# Antibody variants against an AlpA family transcriptional regulator

The target, a bacterial AlpA family transcriptional regulator or one domain of it: MKYKNTFDEEDRLLKTSDITQIIGLTQKTVHTMIVANNFPPPDWVNPDNSYKYWWKSTIYKYFNKKETLIS

The starting antibody Fv: VH: QVQLVQSGAEVKKPGSSVKVSCKASGYNFNTSYISWVRQAPGQGLEWIGGIDLSIDYENYNAKFQGRVTITVDKSTTTAYMELSSLRSEDTAVYFCARTDPEHGPAAMDVWGQGTTVTVSS VL: DIQMTQSPSSLSASVGDRVTITCKASQSIDNLLAWYQQKPGKAPKFLIYAASYLQSGVPDRFSGSGSGTDFTLTISSLQPEDFATYFCQQQPYRPLTFGQGTKLEIK

Co-folded model of the target and the binder:
Amino acid sequence: MKYKNTFDEEDRLLKTSDITQIIGLTQKTVHTMIVANNFPPPDWVNPDNSYKYWWKSTIYKYFNKKETLIS
Amino acid sequence: QVQLVQSGAEVKKPGSSVKVSCKASGYNFNTSYISWVRQAPGQGLEWIGGIDLSIDYENYNAKFQGRVTITVDKSTTTAYMELSSLRSEDTAVYFCARTDPEHGPAAMDVWGQGTTVTVSS
Amino acid sequence: DIQMTQSPSSLSASVGDRVTITCKASQSIDNLLAWYQQKPGKAPKFLIYAASYLQSGVPDRFSGSGSGTDFTLTISSLQPEDFATYFCQQQPYRPLTFGQGTKLEIK
Repeated sequence: MKYKNTFDEEDRLLKTSDITQIIGLTQKTVHTMIVANNFPPPDWVNPDNSYKYWWKSTIYKYFNKKETLIS
Repeated sequence: QVQLVQSGAEVKKPGSSVKVSCKASGYNFNTSYISWVRQAPGQGLEWIGGIDLSIDYENYNAKFQGRVTITVDKSTTTAYMELSSLRSEDTAVYFCARTDPEHGPAAMDVWGQGTTVTVSS
Repeated sequence: DIQMTQSPSSLSASVGDRVTITCKASQSIDNLLAWYQQKPGKAPKFLIYAASYLQSGVPDRFSGSGSGTDFTLTISSLQPEDFATYFCQQQPYRPLTFGQGTKLEIK
């Protein structure tokens, strides 16, 4: 899994479509990872439509921690 | 009952630092998010930064990065905000606030009582 | 940074009036907007989340609407205790930003 670490960019809330653009995975792959409990829990679930949202920092921290611990 | 209790008022000289405390009780502090917000006299609300304790991540408004440090002491369930190199425009009431994840990713449902910081020569 | 612009900056109204306060975001924030009420010398009080959902204990004379960039807070029948300054807040972007506030004065 490849993604650019941009902690110096402004943090923002992401939905799955945003995450696919940032980390280069398909929405199907992201949904499969969520179902398999191989994805961070959402930071918020929209009560209107049950859409899940994550902070960009949550995503980067999870994938950096899982793939490459800070040495 | 969820409660945030802040330290008392401070009078500071330009160029010094201030450290405000925010004691949390009545909920699970270790998986929460604490924000710091200030309000200058007669002005609106300005977000300074916050800390997400669930992932140990602090983030800052770039306006304050370099001068502000947010820390926590999990054993006392207390958050701290330290602002250095104080100027007169830093005169404000400083609030801590908790994010309620059920009501929004950044909704601040519980606020401390505020800490007045006055910076004067 | 997301700019949040409230209108009006202040207004005066009588008890029983319908009051509308608007908030405009500089870019789309979906429905991720909160409203706060602040009385002099007090911390802000959380009113509305996700643009239209009332926090527990908030009177039903308060309502919110909007999505994207344009949002409103409405008080359907103004009461004396509603004298306060009202702030909107966008949630999806850091730094978190607030509108400049709308001061509501009771005639």

Numbering is sequential along each chain. The prefixes H: and L: mark the antibody's heavy and light chains, and unprefixed residues belong to the target. The site combines a hydrophobic patch, formed by Leu13, Trp44 and Trp55, with charged residues including Asp11, Arg12, Asp43 and Asp48, and extends to a helix bearing Ser57 and Lys61. All structures and outcomes here are computational predictions, not measurements.

## Heavy-chain loops and the target's aspartates

The first mutant, H:E102F, replaces a CDR-H3 glutamate that only grazes Trp44. Its predicted affinity decreases, so the starting design remains the current lead. No reliable pose emerges, and so marginal a contact does not explain the loss.

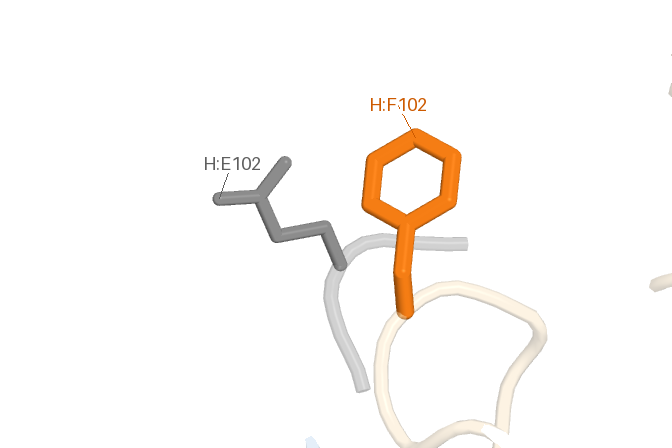
H:E102F is shown with the old side chain gray and the new one orange, while target residues, blue in close-ups, are too distant to appear. Throughout, dashed lines are the polar contacts of just the one model drawn; the text goes by what most predictions agree on, which may be fewer bonds.

H:S54K changes a CDR-H2 serine that has no consistent target contact. On this prediction, it would make binding stronger, and the mutant becomes the current lead. The lysine forms a salt bridge with Asp43, although H:Tyr57 loses its packing against Phe7. The added positive charge may also offset repulsion between Asp43 and nearby H:Asp52.

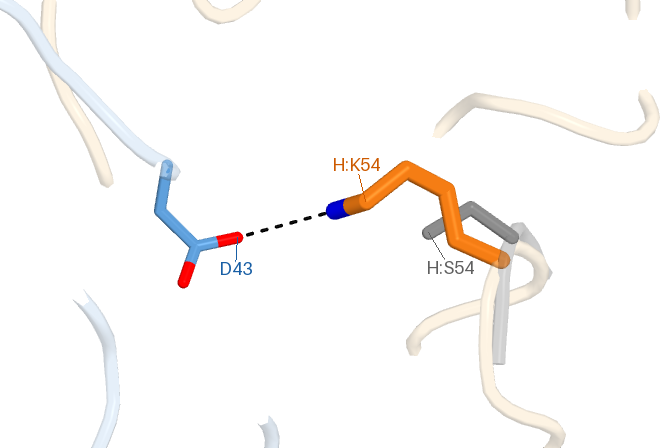
H:S54K is shown with target Asp43.

H:E102F + L:R94E pairs the earlier phenylalanine change with replacement of a CDR-L3 arginine. L:Arg94 lies against Asp11 and Trp55, joining Asp11 through a salt bridge and a backbone hydrogen bond. The mutant is predicted to hold the target far more loosely than the current lead does. It cannot be placed with confidence, but a glutamate facing Asp11 would plausibly turn attraction into repulsion.

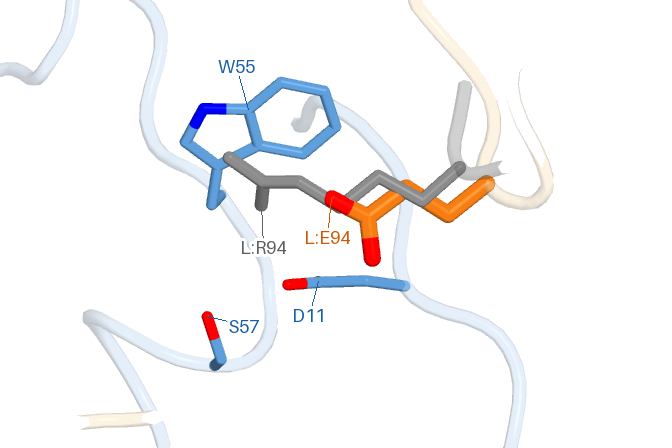
L:R94E is shown with target Asp11, Trp55 and Ser57.

H:I55L + H:Y57F + H:G104E alters two residues resting on Ser57 and a glycine that brushes Trp44. H:Ile55 also meets Lys61 through packing and a backbone hydrogen bond. The combination reads as a large loss for predicted binding. Without a dependable pose, a disturbed fit at the helix cannot be distinguished from crowding near Trp44.

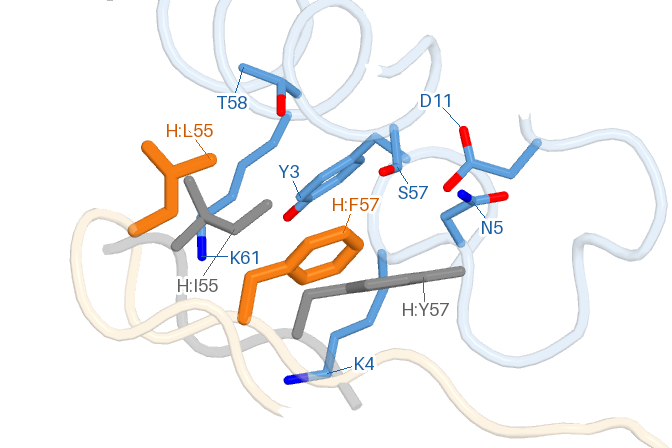
H:I55L + H:Y57F is shown with target residues including Asn5, Ser57 and Lys61.

H:K54T + L:Y53N + L:R94Y replaces the salt-bridge partners of Asp43 and Asp11, along with a tyrosine that lies on Pro47 and hydrogen-bonds to Asp48. The modelled hold loosens greatly, and the pose is uncertain. Removing positive charges that face aspartates is a likely contributor.

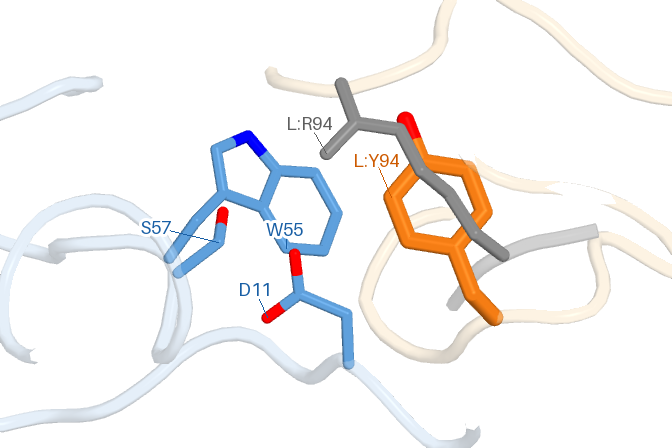
L:R94Y is shown beside target Asp11, Trp55 and Ser57.

## Light-chain contacts around the hydrophobic patch

H:A106V + L:Y53H changes an alanine against Trp55 and the same tyrosine beside Pro47 and Asp48. The mutant loses predicted affinity. Both new residues keep these contacts, and H:Tyr57 regains Phe7, so the contacts leave the decline unexplained.

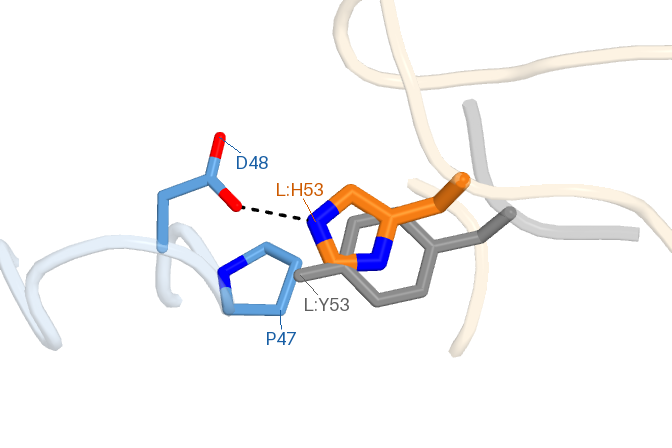
L:Y53H is shown with target Pro47 and Asp48.

L:D30V removes a CDR-L1 aspartate that, in the current lead, just reaches target Tyr53. Computed affinity decreases. Valine finds no stable partner. Because the aspartate pairs with Lys15 in the starting model, lost electrostatic attraction is a possible cause.

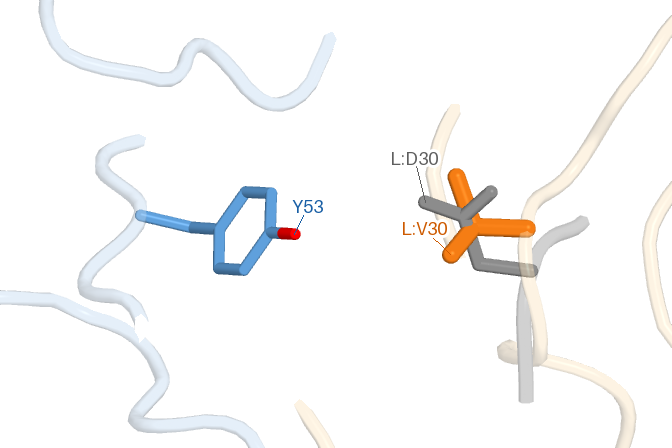
L:D30V is shown with target Tyr53.

H:D56Y + L:P92L replaces an aspartate at the fringe of Lys61 and a proline that meets Leu13 through packing and a backbone hydrogen bond. On this prediction, binding would be little different, and neither change is retained. Leucine preserves the proline's contacts, while tyrosine stays peripheral. Added packing of L:Leu32 on Leu13 and L:Ala50 on Pro47 brings no evident net benefit.

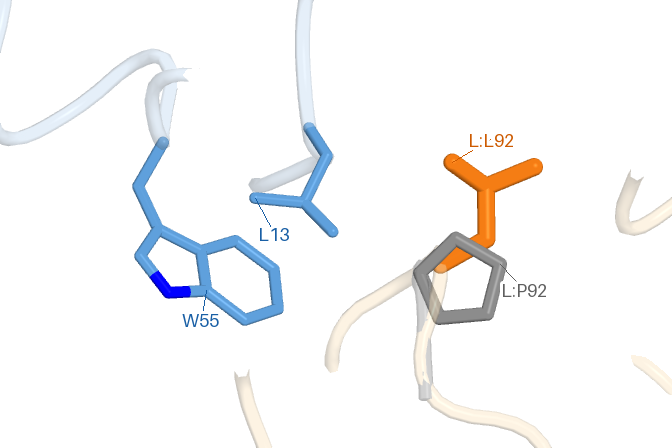
L:P92L is shown with target Leu13 and Trp55.

## CDR-H3 and the tryptophans

H:P105M replaces the proline seated against Leu13, Trp44 and Trp55. The mutant is expected to grip more loosely than the current lead. The pose shifts, with methionine only skimming Leu13, Asp43 and Trp44, and H:Ala106 leaving Trp55. New contacts at Ser57 and Thr58 do not compensate. Proline's compact ring probably both fits the patch and shapes the loop.

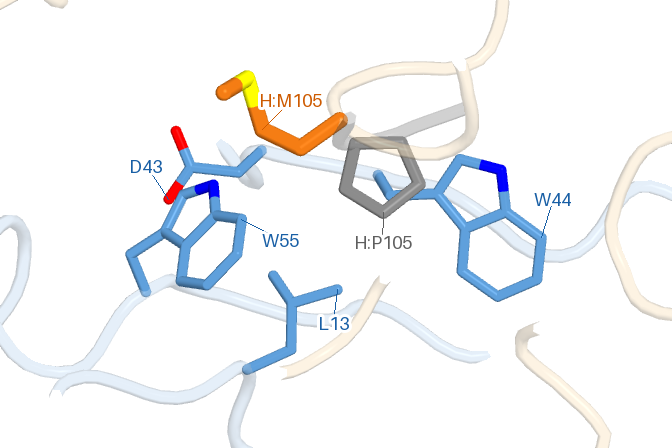
H:P105M is shown with target Leu13, Asp43, Trp44 and Trp55.

H:G104W puts a bulky ring on the glycine bordering Trp44. This amounts to a large loss for predicted binding, with no trustworthy pose. The position may lack room for a large side chain, or require a backbone conformation that favors glycine.

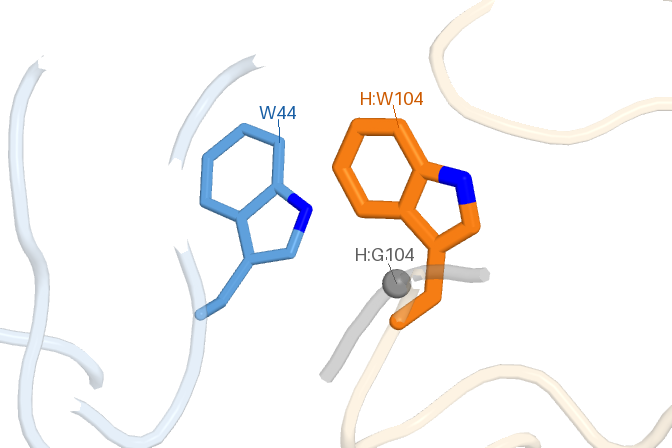
H:G104W is shown with target Trp44.

H:P101V + H:P105M + L:R94Y changes a proline lightly touching Asp43 and Trp44, the proline on the hydrophobic patch, and the arginine paired with Asp11. The computed hold loosens sharply, and the pose is unresolved. The methionine is already unfavorable alone, and a more flexible loop and a missing salt bridge may compound its effect.

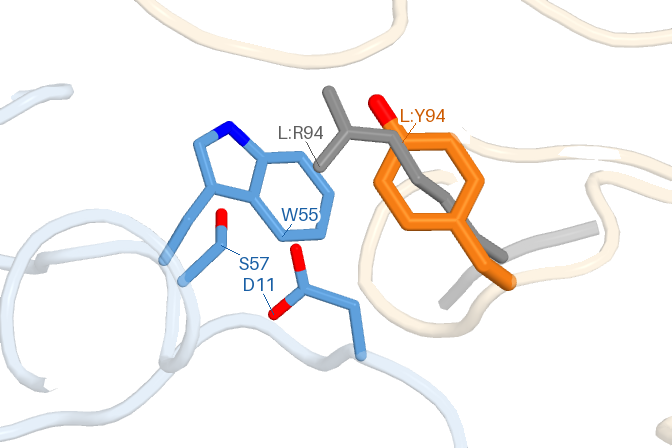
L:R94Y appears with target Asp11, Trp55 and Ser57.

H:I55W + H:G104L + L:R94A enlarges the isoleucine on Ser57 and Lys61 and the glycine near Trp44, while truncating the arginine at Asp11. The mutant loses much of its predicted affinity. No convincing placement is found, so crowding and lost charge pairing remain tentative explanations.

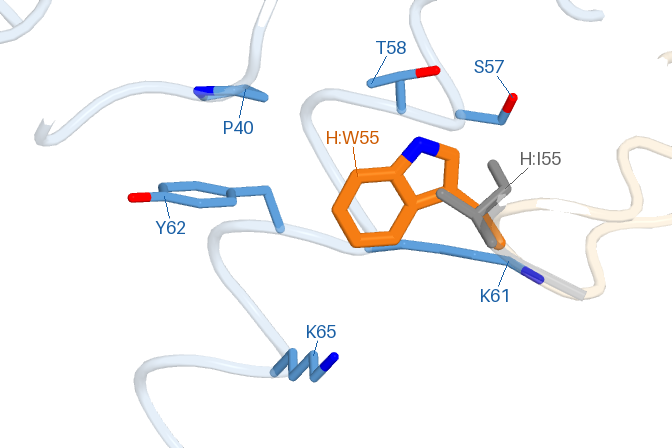
H:I55W is shown with target residues including Ser57, Thr58 and Lys61.

## Light-chain loops around Arg12 and Leu13

H:E58I + L:P92I + L:Y93S replaces a glutamate without a regular partner, the proline on Leu13 and a tyrosine against Arg12. Predicted affinity increases, and all three changes join H:S54K in the current lead. L:Ile92 keeps the backbone bond to Leu13 and packs against both Arg12 and Leu13, while L:Ser93 hydrogen-bonds to Glu10. H:Ile58 makes no persistent contact in this model.

Elsewhere, L:Asp30 and L:Leu32 engage target Tyr53, L:Leu32 reaches Leu13, and H:Pro105 loses Trp55. A closer fit of the light chain may explain the gain, though no single change can be credited.

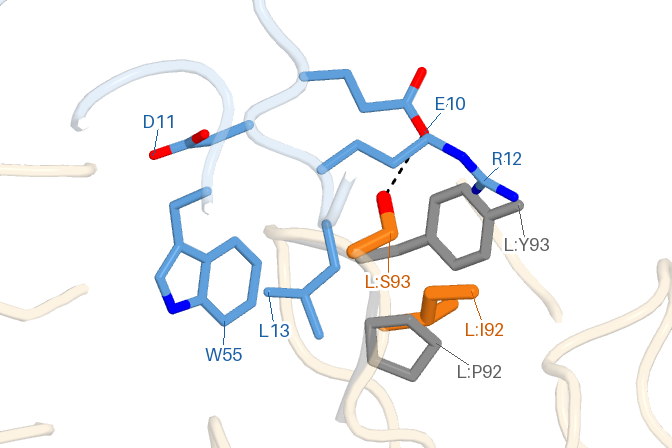
L:P92I + L:Y93S is shown with target Glu10, Asp11, Arg12, Leu13 and Trp55.

L:L32F + L:Q91E + L:S93R changes the leucine against Leu13, Trp44 and target Tyr53, a glutamine grazing Leu13 and Trp55, and the serine bonded to Glu10. The mutant is modelled to hold about as tightly as the current lead, which stays in place. Phenylalanine and glutamate keep their predecessors' contacts, while arginine packs beside the like-charged Arg12. L:Pro95 gains Glu10, but L:Asp30 loses its bonds to Lys15 and target Tyr53, so gains and losses may cancel.

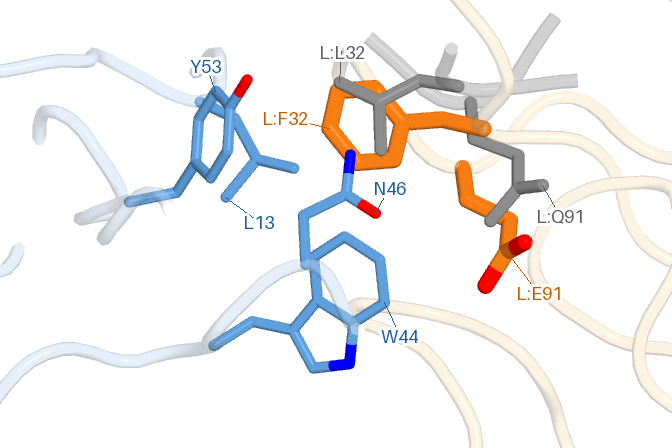
L:L32F + L:Q91E is shown with target Leu13, Trp44, Asn46 and Tyr53.

L:Y53R + L:S93Q replaces the tyrosine at Pro47 and Asp48 and the serine at Glu10. The pair appears neutral for predicted binding and is not carried forward. Arginine retains Pro47 and forms a salt bridge with Asp48, while glutamine lies along Glu10 and Arg12 and hydrogen-bonds to the latter. One set of polar contacts seems to substitute for another.

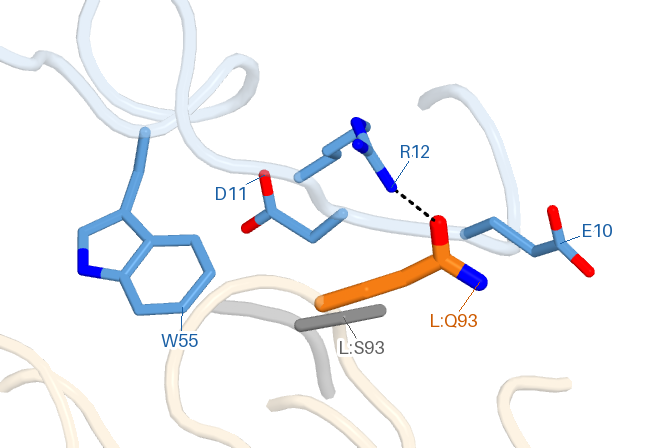
L:S93Q is shown with target Glu10, Asp11, Arg12 and Trp55.

L:S28R + L:Q91E changes a serine at the edge of Arg12 and the glutamine near Leu13 and Trp55. The predicted hold tightens, making this the current lead. L:Arg28 makes a backbone hydrogen bond with Arg12, while L:Glu91 remains marginal. H:Tyr57 gains packing on Lys61 and L:Ser93 on Glu10, though L:Leu32 loses Leu13. The new bond may help, but neither change is tested alone.

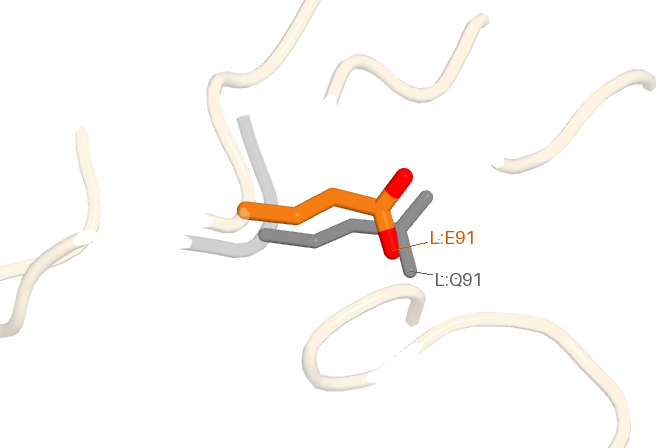
L:Q91E is shown with no target residue near enough to be drawn.

## CDR-H2 and the target's N-terminal segment

In H:I58P + H:E102T + L:L32F, the isoleucine being replaced now forms backbone hydrogen bonds with Asn5 and Phe7. The glutamate has no settled contact, and the leucine rests on Trp44. The mutant loses computed affinity. H:Pro58 disengages, H:Tyr57 loses Phe7 and Lys61, and H:Tyr60 loses Thr6, although L:Phe32 spans Leu13, Trp44 and target Tyr53. Proline lacks an amide hydrogen and could plausibly break the backbone pairing.

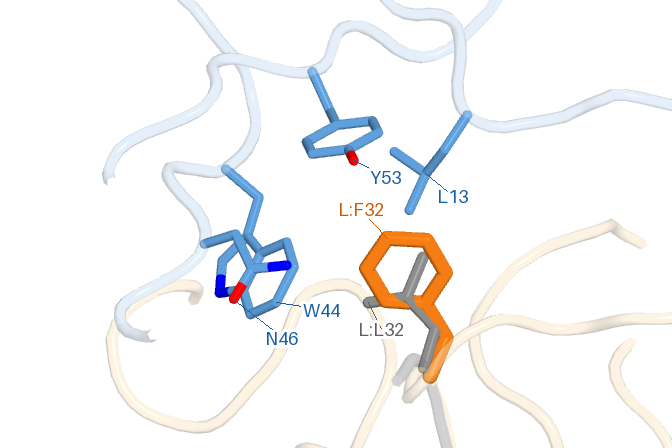
L:L32F is shown with target Leu13, Trp44, Asn46 and Tyr53.

H:Y57N + L:R94L replaces the tyrosine lying across Asn5, Phe7, Ser57 and Lys61 and the arginine at Asp11 and Trp55. Predicted affinity decreases steeply. Asparagine scarcely reaches Asp11 and Ser57, while leucine keeps the arginine's packing and backbone bond but not its salt bridge. The bridge from H:Lys54 to Asp43 and the bond from H:Ile58 to Asn5 also disappear. Losses of aromatic packing and charge pairing probably both contribute.

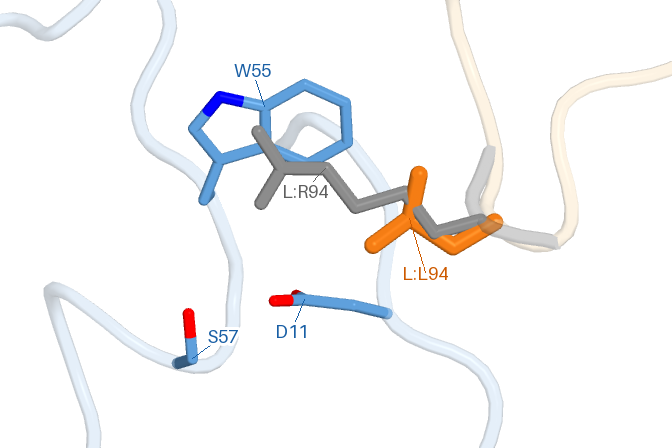
L:R94L is shown with target Asp11, Trp55 and Ser57.

## The interface as a whole

The best design carries H:S54K + H:E58I + L:S28R + L:Q91E + L:P92I + L:Y93S. It is predicted to bind far better than the starting Fv, and its interface is modelled with confidence.

Its sequence is: VH: QVQLVQSGAEVKKPGSSVKVSCKASGYNFNTSYISWVRQAPGQGLEWIGGIDLKIDYINYNAKFQGRVTITVDKSTTTAYMELSSLRSEDTAVYFCARTDPEHGPAAMDVWGQGTTVTVSS VL: DIQMTQSPSSLSASVGDRVTITCKASQRIDNLLAWYQQKPGKAPKFLIYAASYLQSGVPDRFSGSGSGTDFTLTISSLQPEDFATYFCQQEISRPLTFGQGTKLEIK

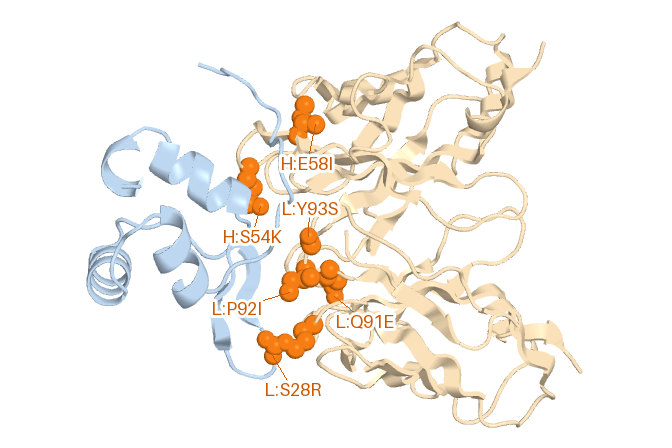
The final complex is shown with the target pale blue, the binder pale orange and side chains differing from the start as orange spheres.

The predictions favor positive side chains opposite two target aspartates, with H:Lys54 at Asp43 and L:Arg94 at Asp11. The lysine's benefit is seen in isolation. Every mutant lacking the arginine fares far worse, although each also carries other changes. At the hydrophobic patch, the models prefer compact H:Gly104 and H:Pro105, with H:Ala106 and L:Leu32 providing nonpolar packing on the tryptophans.

Along the target's N-terminal segment, the favored design combines an aromatic H:Tyr57 with backbone hydrogen bonds involving H:Ile58, L:Arg28 and L:Ile92. Polar alternatives to L:Ser93 and L:Tyr53 are tolerated in some combinations. The predictions argue against adding bulk to CDR-H3, placing proline in the backbone-paired stretch of CDR-H2, exchanging L:Asp30 for a nonpolar residue such as valine, or giving up the salt bridges to Asp11 and Asp43.